The surface covered by this nanobody, on an Hpt domain-containing protein from Rhodobacterales, was formed mainly by two helical segments and the C-terminal tail. All structures and outcomes described here were predicted by a computer model and were not tested experimentally.

Target sequence: MWGTKMVVVKLRPDGAVQVDRDRLDQLYGQLGASGADGVVSRAMEELAVRLAKVESSYRKGQFEDLQRAARSMVAISEQIGMVSFARVASDVNELALSDDGTALAACVERLMRIGENSLLAVWDLQGASL

Starting nanobody sequence: EVQLVESGGGVVQPGGSLRLSCAASGFTFSNYRLYWYRQAAGIERELIASIKISGGANYVDSVKGRFTISRDNSENTMYLQMNSLRAEDTGLYYCTAETFKLLRMRPFTTDEYWGQGTLVTVSS

Predicted complex (target, then binder):
């Protein structure tokens, strides 16, 4: 019947992101539409704040703050099924205190792009029903 | 400058068809949720159809089965195919576009843009 595990969302050619639709469906089943929308919306707001914190922490060389924000985003994004977001946030967490500044810069750039696209994808999935 | 321009309105007999277009400039249309509203004289604007960034479409019951919303992101254009038109479909039709945006001081918000409308008259 329906094998709904992962949804690939392509908002831009190089910005495809994966969202675990089964995880989102589970939240909606448990909490109802209004309750789940509230939980998802709060999670998205917290992720957006932490994306801004990642950008500023990286720019200012505050790598311990960068790591803390990235680690937090892994947990929050996993809770609402943002698979691509969680993966790239995990990479930033692992690289934040490393000697490989080139790898860190690349992963931060990917995190900002994947994060924005993931937030947009989930926002679009919540989209108003008529 | 951001602009939405509706076209394709006109006078048509009941049972007829019209295809409305909404052309966008000044922004990336593909990252927007798109909507059609209509406004009859003396009535508040009514949301009648929407199409998600992902392509899913929704309709109010009064137009379901008669109207079809679609989008062509490569042409920065959205369409409303209106079939089996009725007198109560008469009104000014507007397109809108909405998206999520990140801001440095308030990291989560939405932007919304509106066109000026195109008139549809269904009369004998």
């Amino acid at each position: 019947m329906w094998g709904t595990k992962m949804v690939v969302v392509k908002l831009r050619p190089d910005g495809a992101v994966q969202v675990d639709r089964d995880r989102l469906d589970q939240l909606y089943g448990q909490l109802g539409a209004s309750g789940a929308d509230g939980v998802v919306s709060r999670a998205m707001e917290e992720l957006a704040v932490r994306l801004a914190k990642v950008e500023s922490s990286y720019r200012k060389g505050q790598f311990e703050d960068l790591q803390r924000a990235a680690r937090s985003m892994v947990a929050i994004s996993e809770q609402i099924g943002m698979v691509s977001f969680a993966r790239v946030a995990s990479d930033v967490n692992e690289l934040a205190l490393s000697d490989d500044g080139t790898a860190l810069a690349a992963c931060v750039e990917r995190l900002m792009r994947i994060g924005e696209n993931s937030l947009l994808a989930v926002w679009d999935l919540q989209g108003a029903s008529l | 400058e951001v602009q939405l321009v509706e076209s394709g309105g006109g006078v048509v007999q009941p049972g007829g068809s019209l295809r409305l277009s909404c052309a966008a400039s000044g922004f990336t249309f593909s990252n927007y949720r798109l909507y059609w509203y209509r406004q009859a004289a003396g009535i508040e604007r009514e949301l009648i159809a929407s199409i998600k960034i992902s392509g899913g479409a929704n309709y109010v019951d009064s137009v379901k089965g008669r109207f079809t919303i679609s989008r062509d992101n490569s042409e920065n254009t959205m369409y409303l195919q209106m079939n089996s038109l009725r007198a109560e479909d008469t009104g000014l039709y507007y397109c809108t576009a909405e998206t999520f945006k990140l801001l440095r001081m308030r990291p989560f918000t939405t932007d919304e843009y509106w066109g000026q409308g195109t008139l549809v008259t269904v009369s004998s």

Residues are numbered sequentially along each chain, not by an antibody scheme, and all mutations were in the binder. At the start, the binder's CDR1 loop lay against target Leu120, Trp123 and Gly127, while CDR2 met target Leu11, Asp124 and Leu130. CDR3 spanned the target's two helical segments, from Met44 and Ala48 to Glu116 and Trp123.

The first mutant had tyrosine in place of Arg33, methionine in place of Leu102 and aspartate in place of Arg104. It was a far poorer predicted binder. Arg33 had hydrogen bonded to the backbone of target Trp123, Leu102 had rested on target Ala48 and Glu116, and Arg104 had lacked a regular partner. The mutant could not be placed reliably on the target, so no single mutation could be blamed. The starting design was retained.

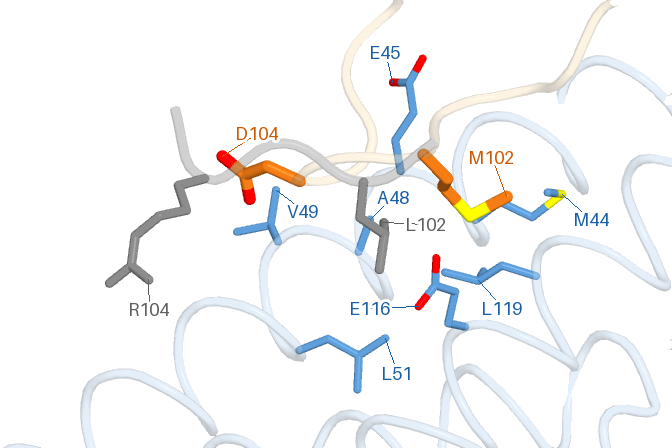
Methionine in place of Leu102 and aspartate in place of Arg104, overlaid on the earlier pose near target Met44, Ala48 and Glu116, with old side chains gray, new ones orange and target residues blue. The close-ups each come from a single predicted structure, whose polar contacts are dashed; a bond that most other predictions lack is treated as absent in the text.

Glutamine in place of Ser54, lysine in place of Asn58 and leucine in place of Phe108 were together predicted to be beneficial. Gln54 kept serine's hydrogen bonds to target Asp124 and also reached the backbone of target Ala121. Lys58 still lay against target Leu130, whereas Leu108 lost the contact with target Met44. As the binder shifted, its Arg33 gained a hydrogen bond to the backbone of target Gly127. The added bonds may have explained the gain, although no mutation was tested separately. This became the best design so far.

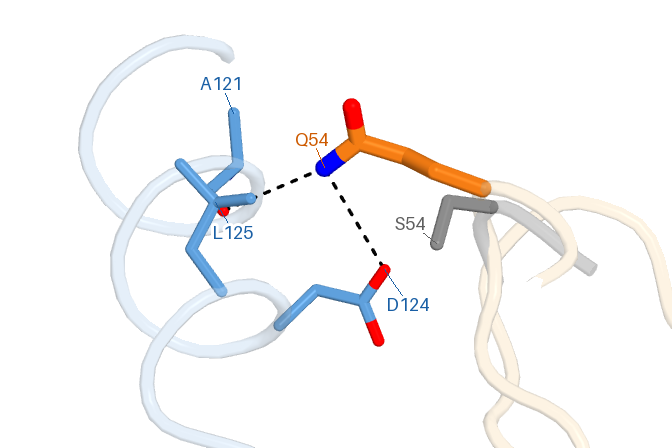
Glutamine in place of Ser54, with target Ala121, Asp124 and Leu125.

On this background, valine in place of Asp111 was predicted to be neutral. The CDR3 aspartate had only grazed target Val8, and valine found no lasting contact. Although the pose moved, the position appeared peripheral, and the mutation was not kept.

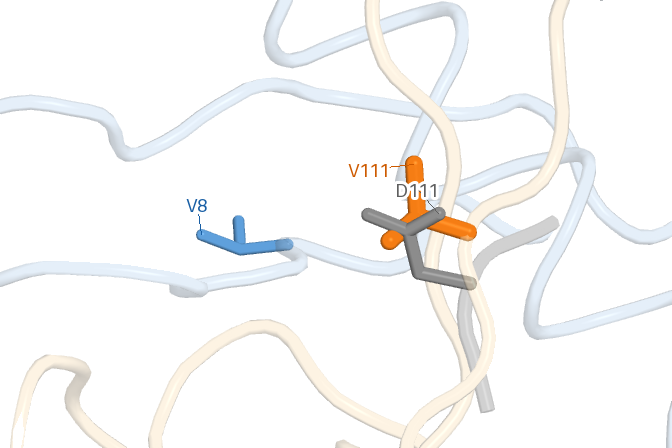
Valine in place of Asp111, with target Val8.

A mutant with alanine in place of Asn31, leucine in place of Glu98 and tyrosine in place of Asp111 was predicted to bind worse. In CDR1, Asn31 had hydrogen bonded to the backbone of target Leu11 and touched target Leu120; alanine touched only target Arg12. Leu98 preserved the contact with target Trp123, and Tyr111 had no steady partner. The binder shifted, and its Gln54 lost a side-chain hydrogen bond to target Asp124. Poorer hydrogen bonding was one possible cause, and the mutant was discarded.

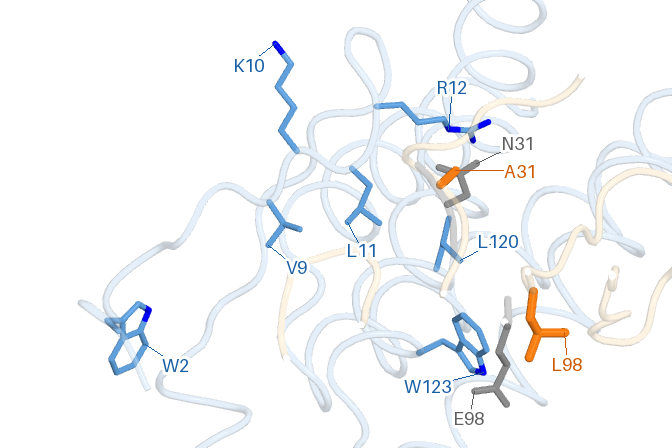
Alanine in place of Asn31 and leucine in place of Glu98, with target Leu11, Arg12, Leu120 and Trp123.

Glutamate in place of Phe100, paired with isoleucine in place of Leu103, was computed to be unfavorable. Phe100 in CDR3 had covered target Met44, Leu120 and Trp123, but glutamate reached only the tryptophan. Ile103 gained contacts with target Glu116 and Leu120 in an altered pose. A carboxylate is costly to remove from water, so Glu100 probably suited this hydrophobic patch poorly, though its effect was not isolated. Neither mutation was kept.

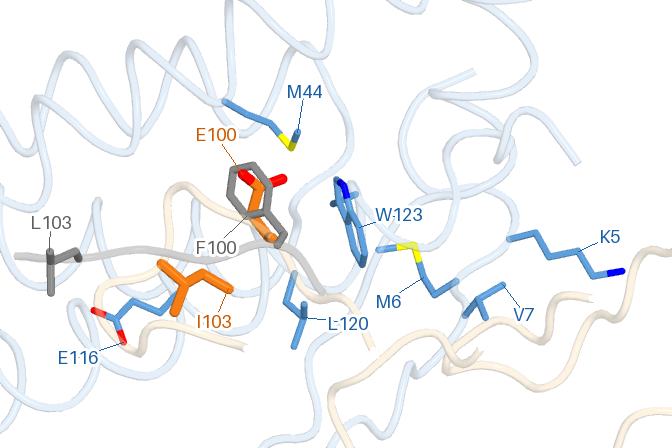
Glutamate in place of Phe100 and isoleucine in place of Leu103, with target Met44, Glu116, Leu120 and Trp123.

With glutamate in place of Thr28 and methionine in place of Lys58, the nanobody was a poorer predicted binder. Position 28 made no stable contact in either form, and Met58 lay on target Leu130 as lysine had. The pose shifted and binder Gln54 lost its side-chain bond to target Asp124, but contacts at the mutated sites did not explain the result. Both mutations were dropped.

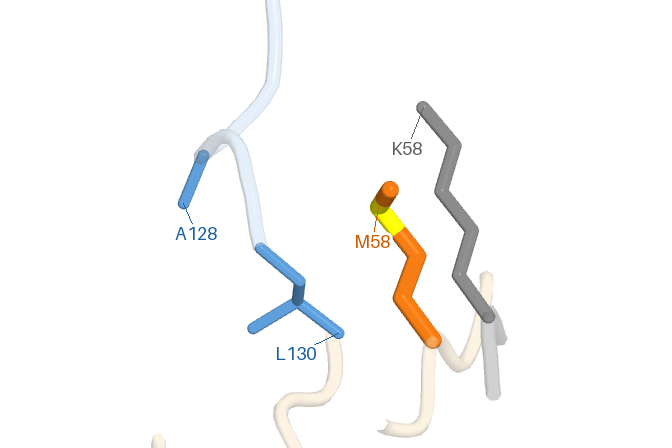
Methionine in place of Lys58, with target Ala128 and Leu130.

Isoleucine in place of Phe100 was predicted to be advantageous. The new side chain retained the contacts with target Leu120 and Trp123 and exchanged target Met44 for Leu119. The binder also settled differently, bringing its Leu108 against target Ala48. Because this mutation stood alone, the gain belonged to it: a compact, branched hydrocarbon seemed to fit the patch better than an aromatic ring while remaining nonpolar. The mutant became the best design so far.

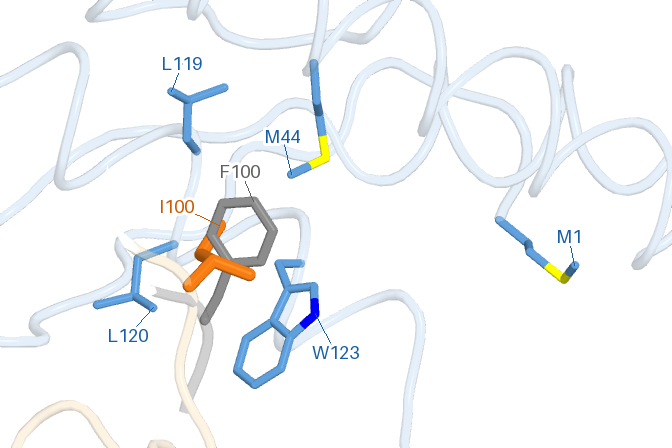
Isoleucine in place of Phe100, with target Met44, Leu119, Leu120 and Trp123.

Threonine in place of Glu98 was predicted to be tolerated, with no clear gain. Both side chains touched target Trp123, suggesting that this CDR3 contact did not require a charge. Binder Arg33 and Tyr35 lost some contacts with the target's tail at little apparent cost. Glu98 was retained.

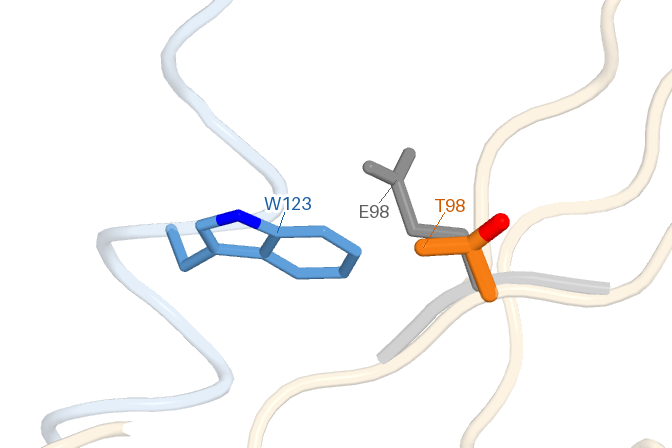
Threonine in place of Glu98, with target Trp123.

A mutant with asparagine in place of Lys52 and isoleucine in place of Asp111 was a better predicted binder. In CDR2, Asn52 lay against target Asp124 as lysine had, while binder Lys58 gained a hydrogen bond to the backbone of target Ala128. Position 111 had no regular partner before or after. The shorter residue at 52 may have let the loop fit the tail more closely, but the two effects were not separated. Both mutations entered the best design so far.

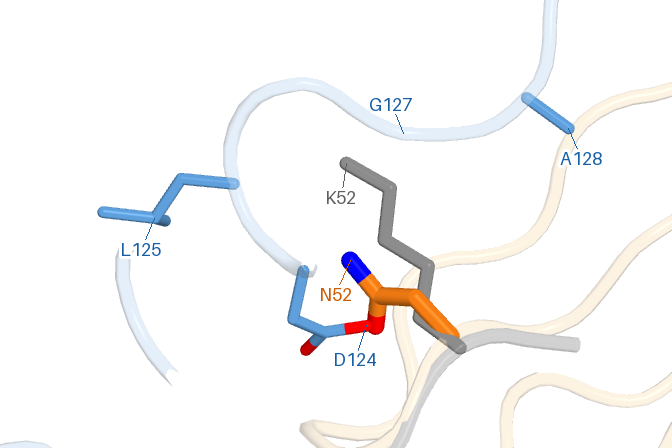
Asparagine in place of Lys52, with target Asp124, Gly127 and Ala128.

Lysine in place of Arg33 and proline in place of Arg106 were jointly predicted to be deleterious. Arg33 had bridged the backbones of target Trp123 and Gly127; lysine bonded to target Trp123 and Gln126 instead. Binder Tyr35 and Lys58 both lost their hold on target Ala128. Position 106 made no steady contact, although proline restricts the backbone and could have disturbed CDR3. Either mutation might have been responsible, and neither was kept.

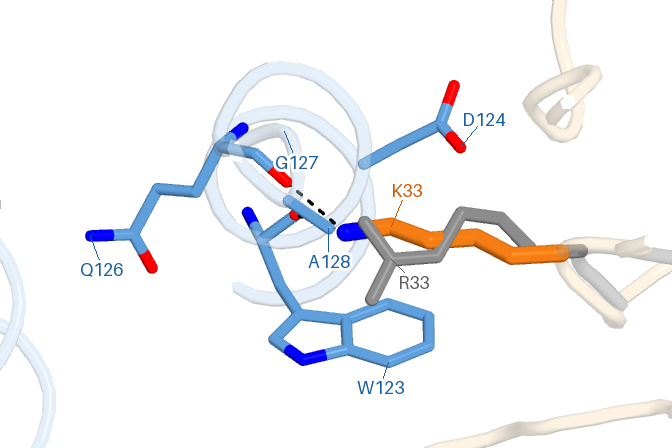
Lysine in place of Arg33, with target Trp123, Gln126, Gly127 and Ala128.

Histidine in place of Asn52 was computed to be unfavorable. Histidine kept the contact with target Asp124, added a hydrogen bond to its backbone and touched target Gly127, while binder Arg33 formed a salt bridge with the same aspartate. However, the bond from binder Lys58 to target Ala128 disappeared. That bond had also been absent with Lys52, suggesting that larger residues here compromised the fit along the tail. Asn52 stayed.

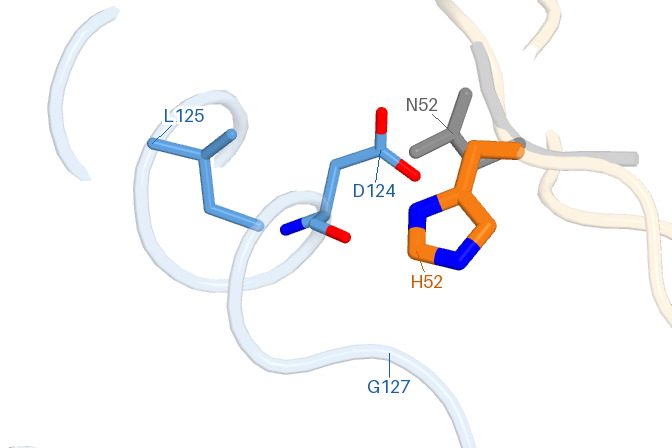
Histidine in place of Asn52, with target Asp124, Leu125 and Gly127.

The next mutant carried leucine in place of Asn31, tyrosine in place of Arg104 and asparagine in place of Leu108, and was predicted to bind worse. Position 31 exchanged target Arg12 and Leu120 for Leu11. Arg104, although near the positive target Arg59, had formed a salt bridge with target Glu55 that tyrosine could not replace. Leu108 had covered target Met44, Glu45 and Ala48, whereas asparagine merely brushed the glutamate. Binder Leu102 and Pro107 also left target Ala48. A general loosening of CDR3 from this helix was the likely cause, and the mutant was set aside.

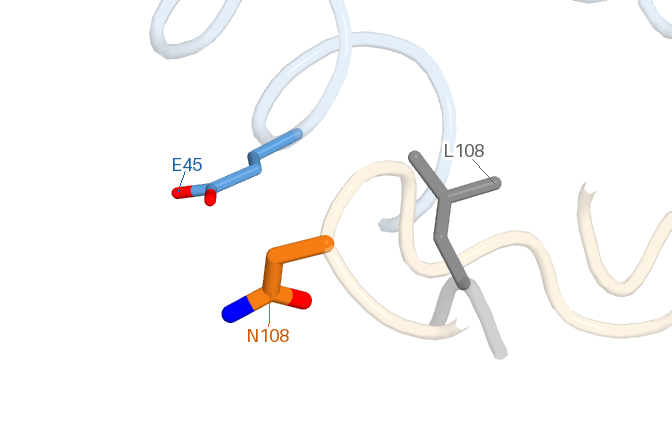
Asparagine in place of Leu108 near target Glu45, with the earlier binder overlaid on the new pose.

Glutamine in place of Thr99, combined with glycine in place of Leu102, was predicted to be damaging. Position 99 was marginal in both forms. Leu102, by contrast, had nestled against target Ala48, Leu51 and Glu116, with its backbone hydrogen bonded to the glutamate. Glycine, which is flexible and lacks a side chain, kept none of these interactions. Binder Leu103 moved onto target Glu116 and Leu119, but apparently could not compensate. The pair was not carried forward.

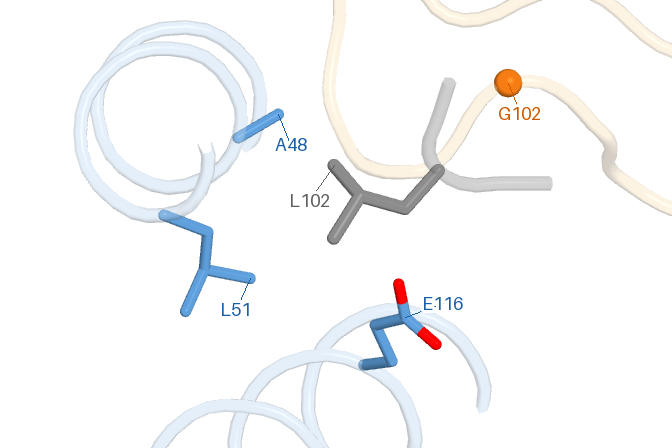
Glycine in place of Leu102, with target Ala48, Leu51 and Glu116.

Arginine in place of Asn31, lysine in place of Arg33 and leucine in place of Glu98 were predicted to be neutral as a group. Arg31 gained a hydrogen bond to target Asn117 but approached the like charge of target Arg12. Lys33 and Leu98 still engaged target Trp123, while contacts with target Gly127 and Ala128 were lost. Gains and losses may have balanced, and the best design so far stood.

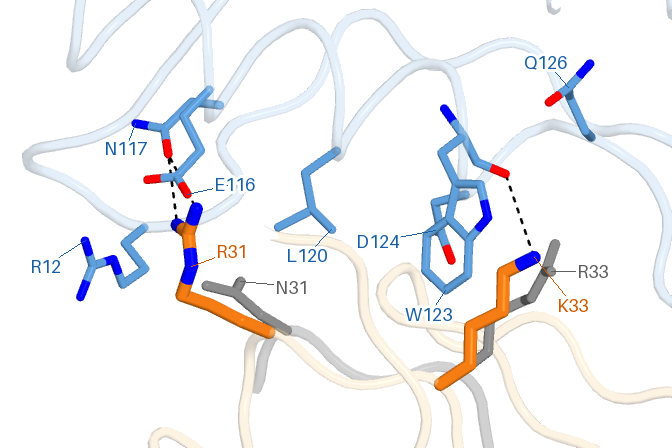
Lysine in place of Arg33 and arginine in place of Asn31, with target Arg12, Asn117 and Trp123.

With isoleucine in place of Phe29, lysine in place of Arg33 and arginine in place of Lys101, the nanobody was predicted to bind about equally well. Position 29 had no consistent contact, and position 101 only skimmed target Glu116 in either form. Lys33 bonded to the backbones of target Trp123 and Gln126, perhaps offsetting the lost contacts with target Gly127 and Ala128. None of these mutations was adopted.

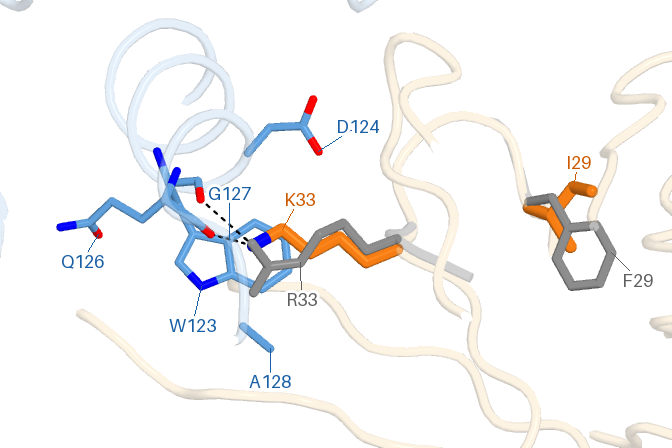
Lysine in place of Arg33 and isoleucine in place of Phe29, with target Trp123, Gln126 and Ala128.

Arginine in place of Asn31 and lysine in place of Arg33, this time as a pair, were predicted to be tolerated but gave no advantage. Arg31 stayed on target Leu120 and bonded to target Asn117, Lys33 exchanged target Gly127 for Gln126, and binder Lys58 lost its bond to target Ala128. Hydrogen bonds seemed simply to have been redistributed, and the design was left unchanged.

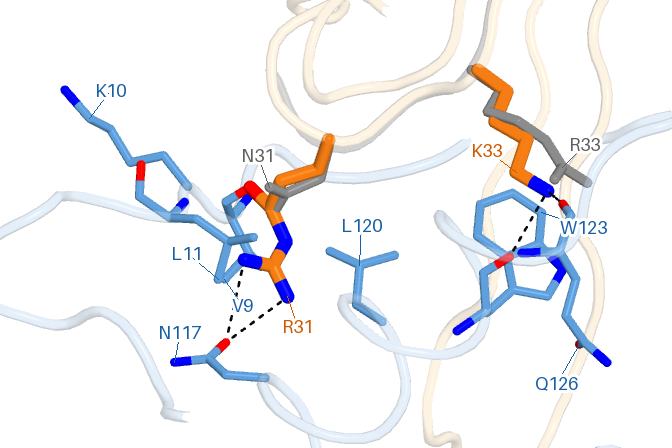
Lysine in place of Arg33 and arginine in place of Asn31, with target Asn117, Leu120, Trp123 and Gln126.

Lysine in place of Arg33, together with threonine in place of Met105, was computed to be neutral and was not kept. Lysine again held the backbone of target Trp123 and traded target Gly127 for Gln126, while neither residue at 105 made lasting contact. The repeated tolerance of Lys33 suggested that Pro106 had been the more likely liability in the earlier pair.

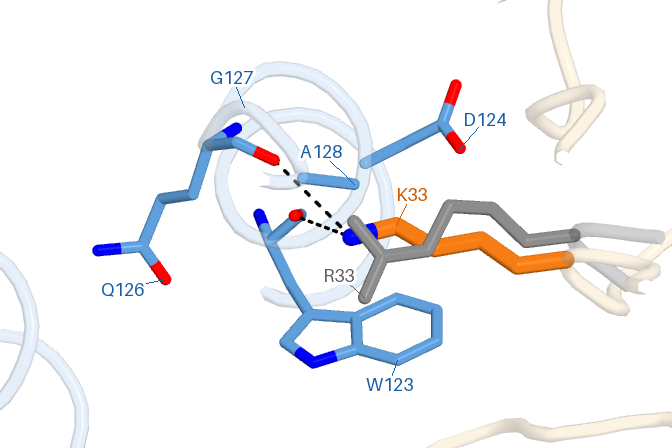
Lysine in place of Arg33, with target Trp123, Asp124, Gln126 and Gly127.

The best design overall had asparagine in place of Lys52, glutamine in place of Ser54, lysine in place of Asn58, isoleucine in place of both Phe100 and Asp111, and leucine in place of Phe108. It was a far better predicted binder than the starting nanobody, although its interface was modelled with only moderate confidence.

Final nanobody sequence: EVQLVESGGGVVQPGGSLRLSCAASGFTFSNYRLYWYRQAAGIERELIASINIQGGAKYVDSVKGRFTISRDNSENTMYLQMNSLRAEDTGLYYCTAETIKLLRMRPLTTIEYWGQGTLVTVSS

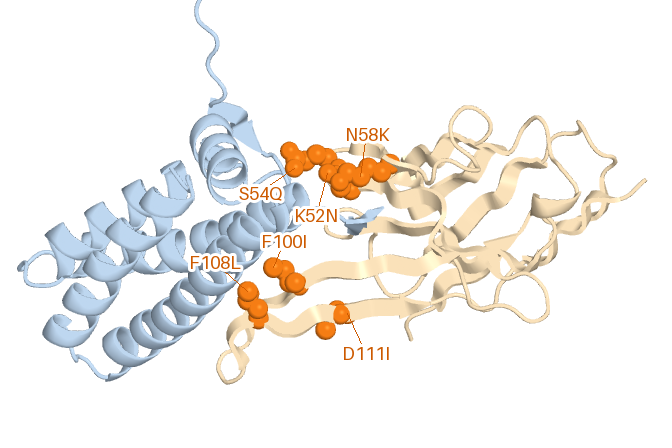
The whole final complex, with the target pale blue, the binder pale orange and side chains that differ from the start as orange spheres.

Across the target's helices, the predictions favored aliphatic side chains in CDR3. The clearest case was isoleucine at 100, against target Leu120 and Trp123. Combined mutations also supported leucines at 102 and 108 around target Ala48, and arginine at 104 opposite target Glu55.

Toward the target's tail, they favored hydrogen bond donors able to reach its backbone: arginine or lysine at binder position 33, and lysine at 58. Beside target Asp124, a compact asparagine was preferred at 52, accompanied by glutamine at 54. Binder positions 98 and 111 appeared more permissive. The changes to avoid, mostly inferred from mutants with several mutations, were a negative charge at 100, glycine at 102, a polar residue at 108, loss of the positive charge at 104, proline at 106, and an aromatic ring at 33 or 52.